# Reading a two-helix binder against an Acetobacteraceae DUF86 protein, design by design

The target is a DUF86 domain-containing protein from Acetobacteraceae, and the binder is a 68-residue minibinder.

Target sequence: MIAQDLVQAAELALSMLNHRPNLLPVALDRLADETDRLLEFEGSPAAPFRDAGKRIANHLIVARAYLRVSPDQVLGALEDCLRQATLVLRLTEVLPLLPPPPLPAAWCTPARPRLAVIQGGRP

Starting binder sequence: NALDMSLEEVRRQLAAIAAEMIELMLDDMGLSSEGERERDRREGAAYYGPWIAEVLRWVDREQRRRAQ

Every structure and every outcome below is computed, not measured; whether any of these designs really binds is unknown.

The site is mostly helical and mixes two characters. Pro48, Leu87, Leu91 and Leu95 on the target offer greasy surface, while Asp51, Arg55, His59 and Arg90 offer charge and hydrogen bonds. In the starting model, the binder's first helix runs Ile17, Glu20, Met21, Leu24 and Asp28 along this surface. Its second helix brings Tyr47, Tyr48, Trp51 and Val55, and its N-terminal loop pairs backbone to backbone with the target's Glu93 and Val94.

Each design changes one or two binder residues in the running best. If the prediction improves, the swap is carried forward; otherwise it is dropped.

## 1. Ile17Thr + Asp28Gln

Can I order Ile17Thr + Asp28Gln without worrying about losing binding?

Prediction: No, binding likely drops, and by a lot. In helix 1, Ile17 rests on the target's Arg90 and Leu91, while Asp28 forms a salt bridge with Arg55 and a hydrogen bond to His59. The new model is too uncertain to read replacement contacts. Threonine is less greasy and glutamine carries no charge, so either swap could plausibly hurt; the pair doesn't say which does.

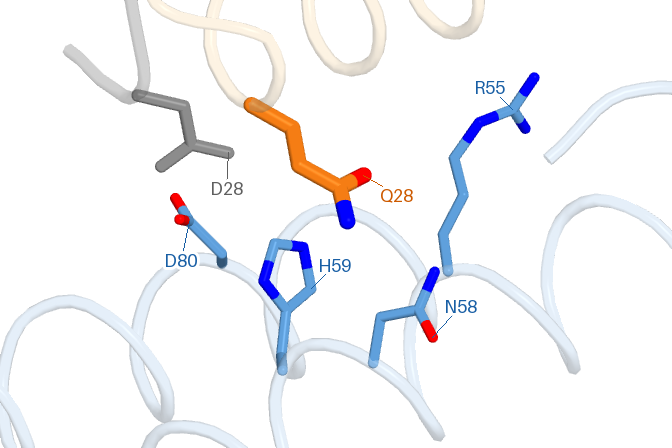
Asp28Gln in close-up, old side chain gray, new one orange, and target residues Arg55, Asn58, His59 and Asp80 blue. The close-ups each come from a single predicted structure, whose polar contacts are dashed; the discussion ignores those that don't recur across predictions.

## 2. Tyr48Thr

If we swap in Tyr48Thr, does the binder hold onto the target any differently?

Prediction: Yes, it loses hold. Tyr48, in helix 2, lies against the target's Pro48 and hydrogen-bonds to Asp51. Thr48 keeps no steady contact, and the whole binder shifts. Asp28 loses its hydrogen bond to His59 and its packing against Arg55, and Trp51 moves off Pro45. Threonine has a hydroxyl too, but is probably too small to do the tyrosine's job.

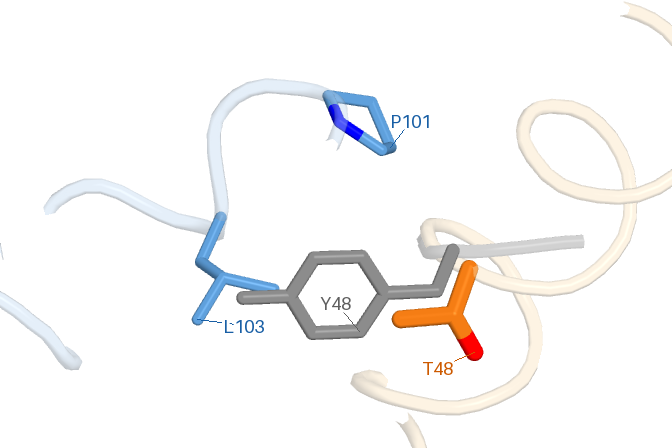
Tyr48Thr, with the old binder laid onto the new pose, near target residues Pro101 and Leu103.

## 3. Trp51Leu

Does Trp51Leu affect how the binder binds the target?

Prediction: It seems to: binding weakens sharply. Trp51 is the broad side chain of helix 2, spanning the target's Pro45, Pro48 and Leu91. With leucine there, the model no longer gives a pose worth trusting, so its contacts can't be compared. Leucine is still greasy, which suggests that the size and flat aromatic surface of tryptophan matter here.

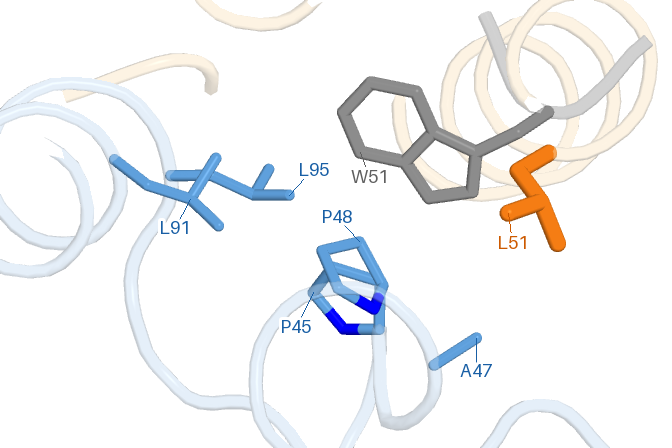
Trp51Leu beside target residues Pro45, Ala47, Pro48, Leu91 and Leu95.

## 4. Tyr47Leu

Can I order Tyr47Leu without worrying about losing binding?

Prediction: No, binding likely drops. Tyr47, in helix 2, touches the target's Asp51 and hydrogen-bonds to it. Leu47 makes no steady contact, the pose shifts, and Met25 in helix 1 comes away from Arg55. A likely reason is that leucine puts a greasy side chain, unable to hydrogen-bond, near an acidic residue.

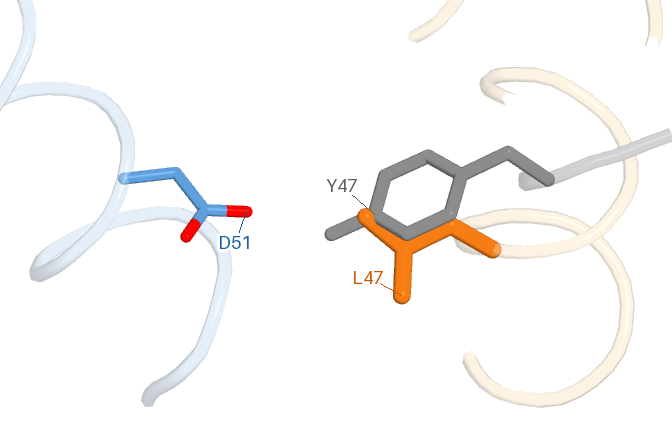
Tyr47Leu next to the target's Asp51.

## 5. Tyr48Met

If Tyr48Met goes in, does the binder hold on any differently?

Prediction: Yes, it loses hold. The running best is still the starting design, so Tyr48 again begins on the target's Pro48 with a hydrogen bond to Asp51. Met48 keeps neither. Methionine is long and greasy but has no hydroxyl and no ring. Together with the threonine result, this suggests that the position wants both the bulk and the hydrogen bond of tyrosine.

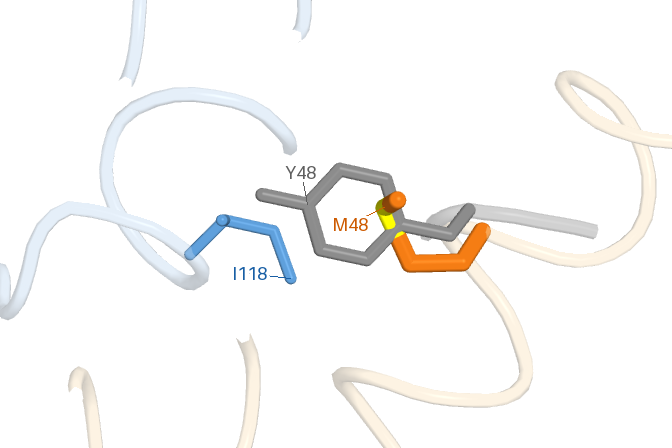
Tyr48Met, with the old binder laid onto the new pose, near the target's Ile118.

## 6. Asp28Glu + Tyr47Phe

Does Asp28Glu + Tyr47Phe change how the binder binds?

Prediction: It seems to: binding weakens. Glu28 keeps the hydrogen bond to the target's His59 and now lies against it, but loses the salt bridge with Arg55. Phe47 loses its steady contact with Asp51. Glutamate has the same charge on a longer arm, and phenylalanine is tyrosine without the hydroxyl, so small changes may matter at either site. The pair can't separate them.

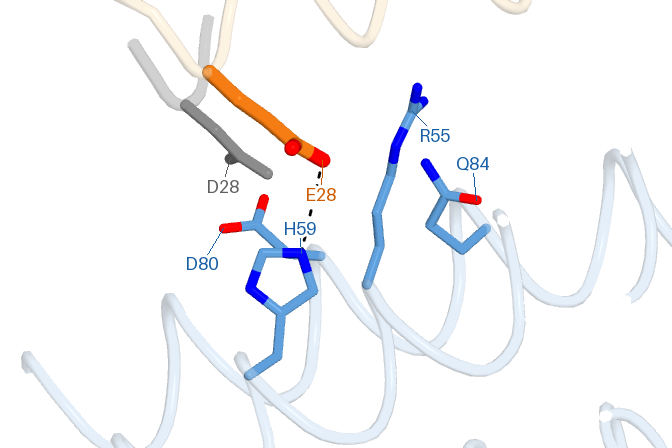
Asp28Glu among target residues Arg55, His59, Asp80 and Gln84.

## 7. Ala2Gln

Is Ala2Gln safe to order without losing binding?

Prediction: No, binding likely drops. Ala2 sits in the N-terminal loop, where its backbone pairs with the backbone of the target's Val94. Gln2 finds new partners: its side chain hydrogen-bonds to the backbone of Glu93 and leans on Glu93, Val94 and Pro96. But the pose shifts, and the backbone pairings of both Asn1 and residue 2 disappear. The larger side chain may be disturbing that pairing.

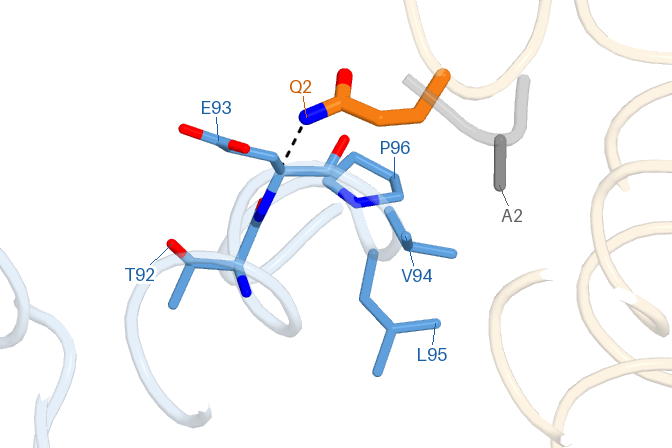
Ala2Gln, with the old binder laid onto the new pose, alongside target residues Thr92, Glu93, Val94, Leu95 and Pro96.

## 8. Asp40Glu

With Asp40Glu in place, does the binder hold onto the target any differently?

Prediction: Yes, it holds on better. Residue 40 lies in helix 2 and has no steady target contact either before or after the swap. The negative charge stays, on a side chain one carbon longer. The contacts don't explain the gain, so it is best taken as an observation without a mechanism. Asp40Glu is carried forward.

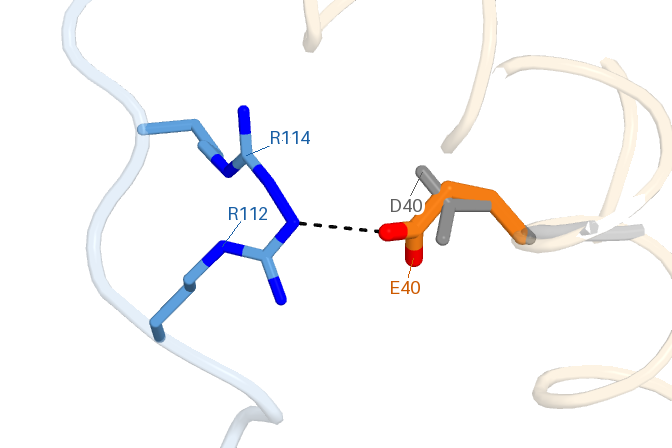
Asp40Glu, with the old binder laid onto the new pose, near target residues Arg112 and Arg114.

## 9. Ala46Val

Does Ala46Val affect how the binder binds the target?

Prediction: It seems to: binding weakens. Ala46 is in helix 2, just before the two tyrosines, and neither alanine nor valine touches the target steadily. The contacts therefore give no direct cause. Valine is generally less comfortable than alanine in a helix, which might contribute. The running best keeps Ala46.

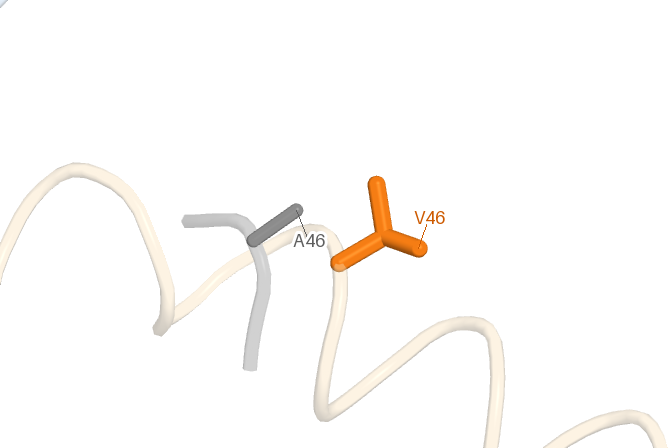
Ala46Val, with no target residue close enough to be drawn.

## 10. Tyr47Gln + Val55Leu

Can Tyr47Gln + Val55Leu be ordered without worrying about losing binding?

Prediction: No, binding likely drops, and by a lot. Both residues are in helix 2. Gln47 retains only a marginal touch on the target's Asp51, without tyrosine's hydrogen bond. Leu55 leaves Leu95, where Val55 sat, and rests on Pro45 instead. Leucine is only slightly larger than valine, yet its contact moves. Either change could be responsible.

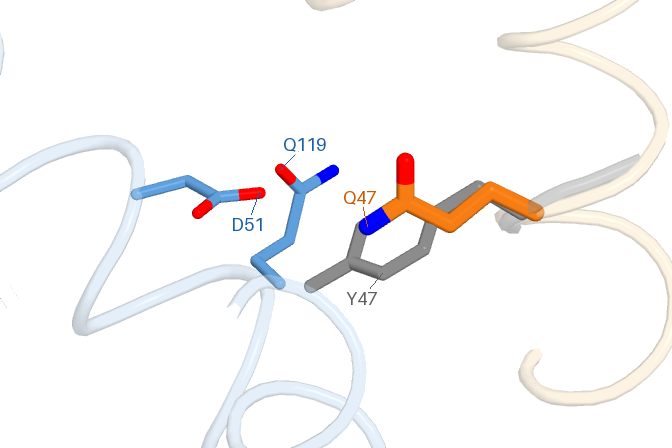
Tyr47Gln, with the old binder laid onto the new pose, near target residues Asp51 and Gln119.

## 11. Met21Glu + Glu54Ala

If we swap in Met21Glu + Glu54Ala, does the binder hold on any differently?

Prediction: Yes, it loses hold badly. Met21, in helix 1, rests on the target's Pro48 and Leu87, while Glu54, in helix 2, has no steady contact. The new pose is too doubtful to interpret. Placing a negative charge against a greasy patch is a plausible problem, though the result belongs to the pair.

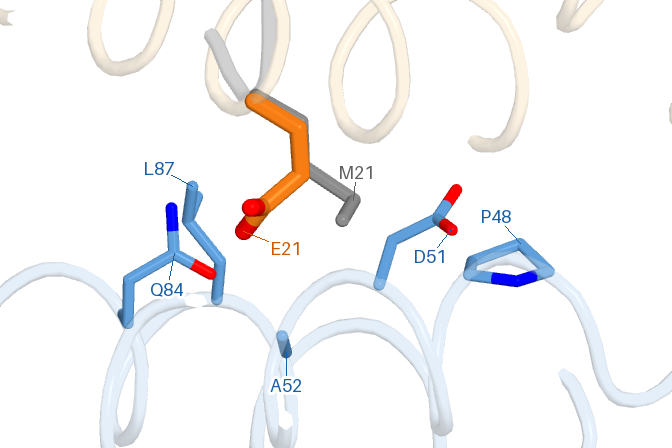
Met21Glu, laid onto the earlier design's pose, among target residues Pro48, Asp51, Ala52, Gln84 and Leu87.

## 12. Ala18Leu

Does Ala18Leu make a difference to how the binder binds?

Prediction: It seems to: binding improves. Ala18, in helix 1, has no steady contact with the target. Leu18 reaches the target's Pro48, and its neighbor Ile17 also gains contact with Leu87. The simplest reading is that a larger greasy side chain covers greasy surface that alanine was too short to reach. Ala18Leu joins Asp40Glu in the running best.

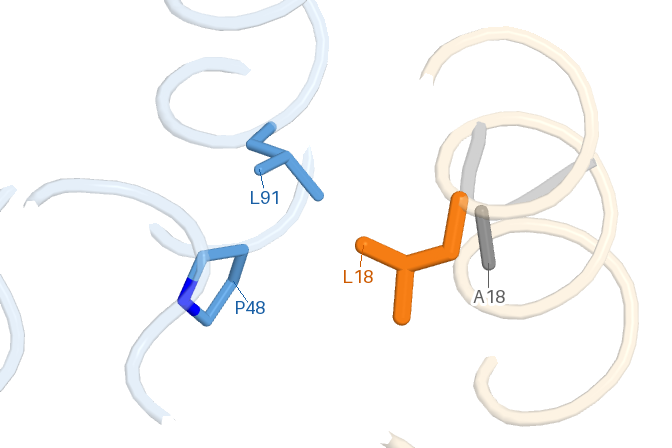
Ala18Leu beside target residues Pro48 and Leu91.

## 13. Trp51Tyr + Trp58Tyr

Can I order Trp51Tyr + Trp58Tyr without fearing a loss of binding?

Prediction: No, binding likely drops. In the running best, Trp51 covers the target's Pro48 and Leu95; Tyr51 keeps only Pro48. Tyr58, further along helix 2, stays on Leu98, adds Pro99 and hydrogen-bonds to the backbone of Leu97. Leu24 in helix 1 loses Leu87. Tyrosine is aromatic but smaller than tryptophan, which may cost coverage at position 51, though the two swaps aren't separated.

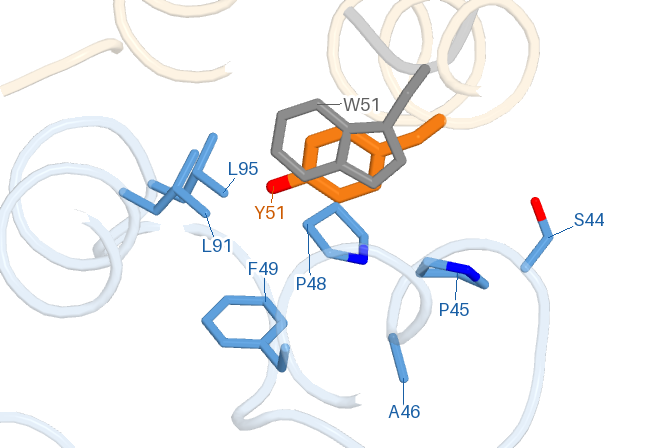
Trp51Tyr among target residues Ser44, Pro45, Ala46, Pro48, Phe49, Leu91 and Leu95.

## 14. Glu36Ala + Arg57Glu

With Glu36Ala + Arg57Glu, does the binder hold onto the target any differently?

Prediction: Not really; about the same as before. Both positions are in helix 2, and neither has a steady target contact before or after. One swap removes a charge and the other reverses one, yet the pair leaves the prediction level. That fits side chains pointing away from the interface. The running best is unchanged.

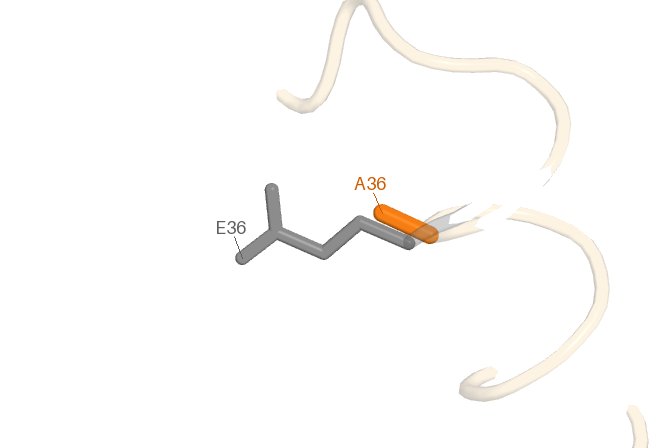
Glu36Ala, with the old binder laid onto the new pose and no target residue close enough to be drawn.

## 15. Ile17Ser

Does Ile17Ser affect how the binder binds the target?

Prediction: It seems to: binding weakens sharply. Ile17 now touches the target's Leu87, Arg90 and Leu91. With serine, no trustworthy pose emerges. This time the swap stands alone, so the loss can be assigned to position 17. Serine is small and polar, and probably can't replace isoleucine's greasy bulk.

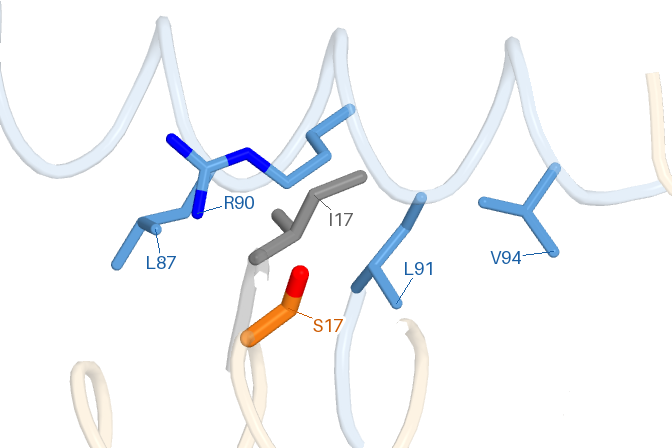
Ile17Ser near target residues Leu87, Arg90, Leu91 and Val94.

## 16. Met21Phe

Is Met21Phe an order I can place without worrying about binding?

Prediction: No, binding likely drops. Phe21 keeps all of Met21's neighbors on the target, Pro48, Ala52 and Leu87, and adds Val88. Trp51 gains Ala47, while Ile17 loses Leu87. On contacts alone this looks like a fair trade, so they don't explain the decline. Phenylalanine's rigid ring may fit less easily than methionine's flexible chain.

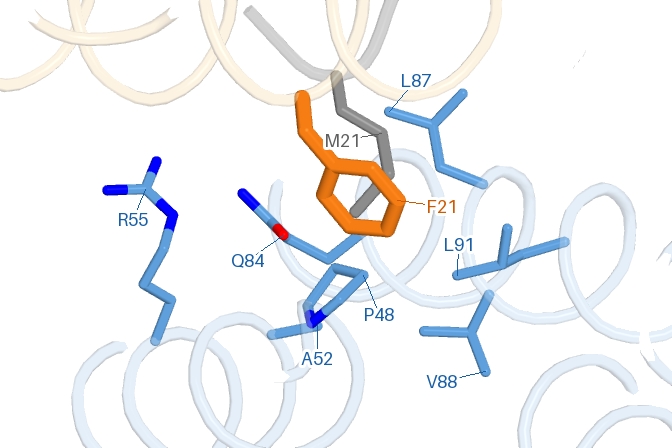
Met21Phe among target residues Pro48, Ala52, Arg55, Gln84, Leu87, Val88 and Leu91.

## 17. Ala2Gly + Tyr47Gln

If Ala2Gly + Tyr47Gln goes in, does the binder hold on any differently?

Prediction: Not really; about the same. Gly2 keeps the backbone pairing with the target's Val94 but loses alanine's side-chain contact. Gln47 gives up Tyr47's contacts with Ala46 and Asp51, and Trp58 comes off Leu98. Glutamine is at least polar, which may make it easier to accommodate near Asp51 than leucine. The pair isn't carried forward.

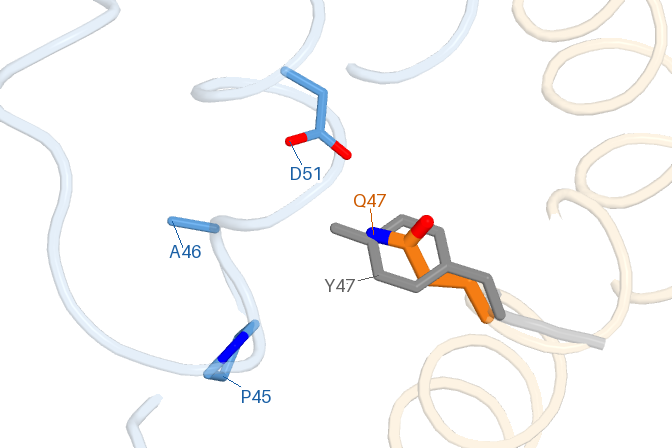
Tyr47Gln near target residues Pro45, Ala46 and Asp51.

## 18. Met21Gln + Pro50Ala

Does Met21Gln + Pro50Ala affect how the binder binds the target?

Prediction: It seems to: binding improves. Gln21 trades Met21's greasy contacts for a hydrogen bond to the target's Gln84. Residue 50, in helix 2, has no steady contact either way. Elsewhere, Leu24 gains Arg55 and Met25 gains Asp51, while Ile17 loses Leu87 and Asp28 is no longer close to the like-charged Asp80. Glutamine's polarity suits its new partner, but the gain belongs to both swaps together. Both are carried forward.

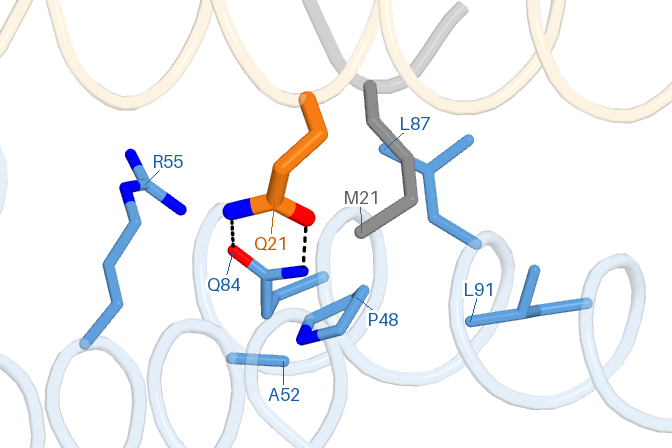
Met21Gln among target residues Pro48, Ala52, Arg55, Gln84, Leu87 and Leu91.

## The overall best

The last design is the overall best. It combines Ala18Leu, Met21Gln, Asp40Glu and Pro50Ala, and is predicted to bind far better than the start, with a confident modelled interface.

Final binder sequence: NALDMSLEEVRRQLAAILAEQIELMLDDMGLSSEGERERERREGAAYYGAWIAEVLRWVDREQRRRAQ

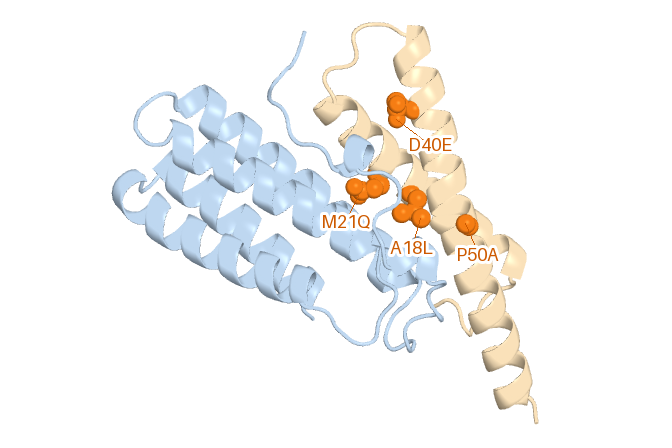
The whole final complex, target pale blue and binder pale orange, with the side chains that differ from the start as orange spheres.

## What this target wants from a binder

The predictions favor a greasy core with polar groups placed around it. At position 17, keep isoleucine: serine alone is heavily penalized, and threonine fails in a pair. At 18, leucine is favored for reaching the target's Pro48. At 51, keep tryptophan; leucine does badly, and tyrosine does worse within a pair.

Tyr48 should stay, since neither threonine nor methionine replaces its mix of bulk and hydrogen bonding beside Pro48 and Asp51. Position 47 is less settled. Leucine alone weakens the prediction, while glutamine is level in one pair and far worse in another, so tyrosine remains the safer choice.

Position 21 seems to prefer a flexible, uncharged side chain. Phenylalanine is worse, glutamate fails in a pair, and glutamine improves alongside Pro50Ala. Aspartate at 28 is worth keeping opposite Arg55, although both of its replacements were tested with partners. At position 2, a small residue that preserves the backbone pairing looks better than glutamine.

Away from the contacts, caution still pays: Ala46Val hurts and Asp40Glu helps, neither for a visible reason.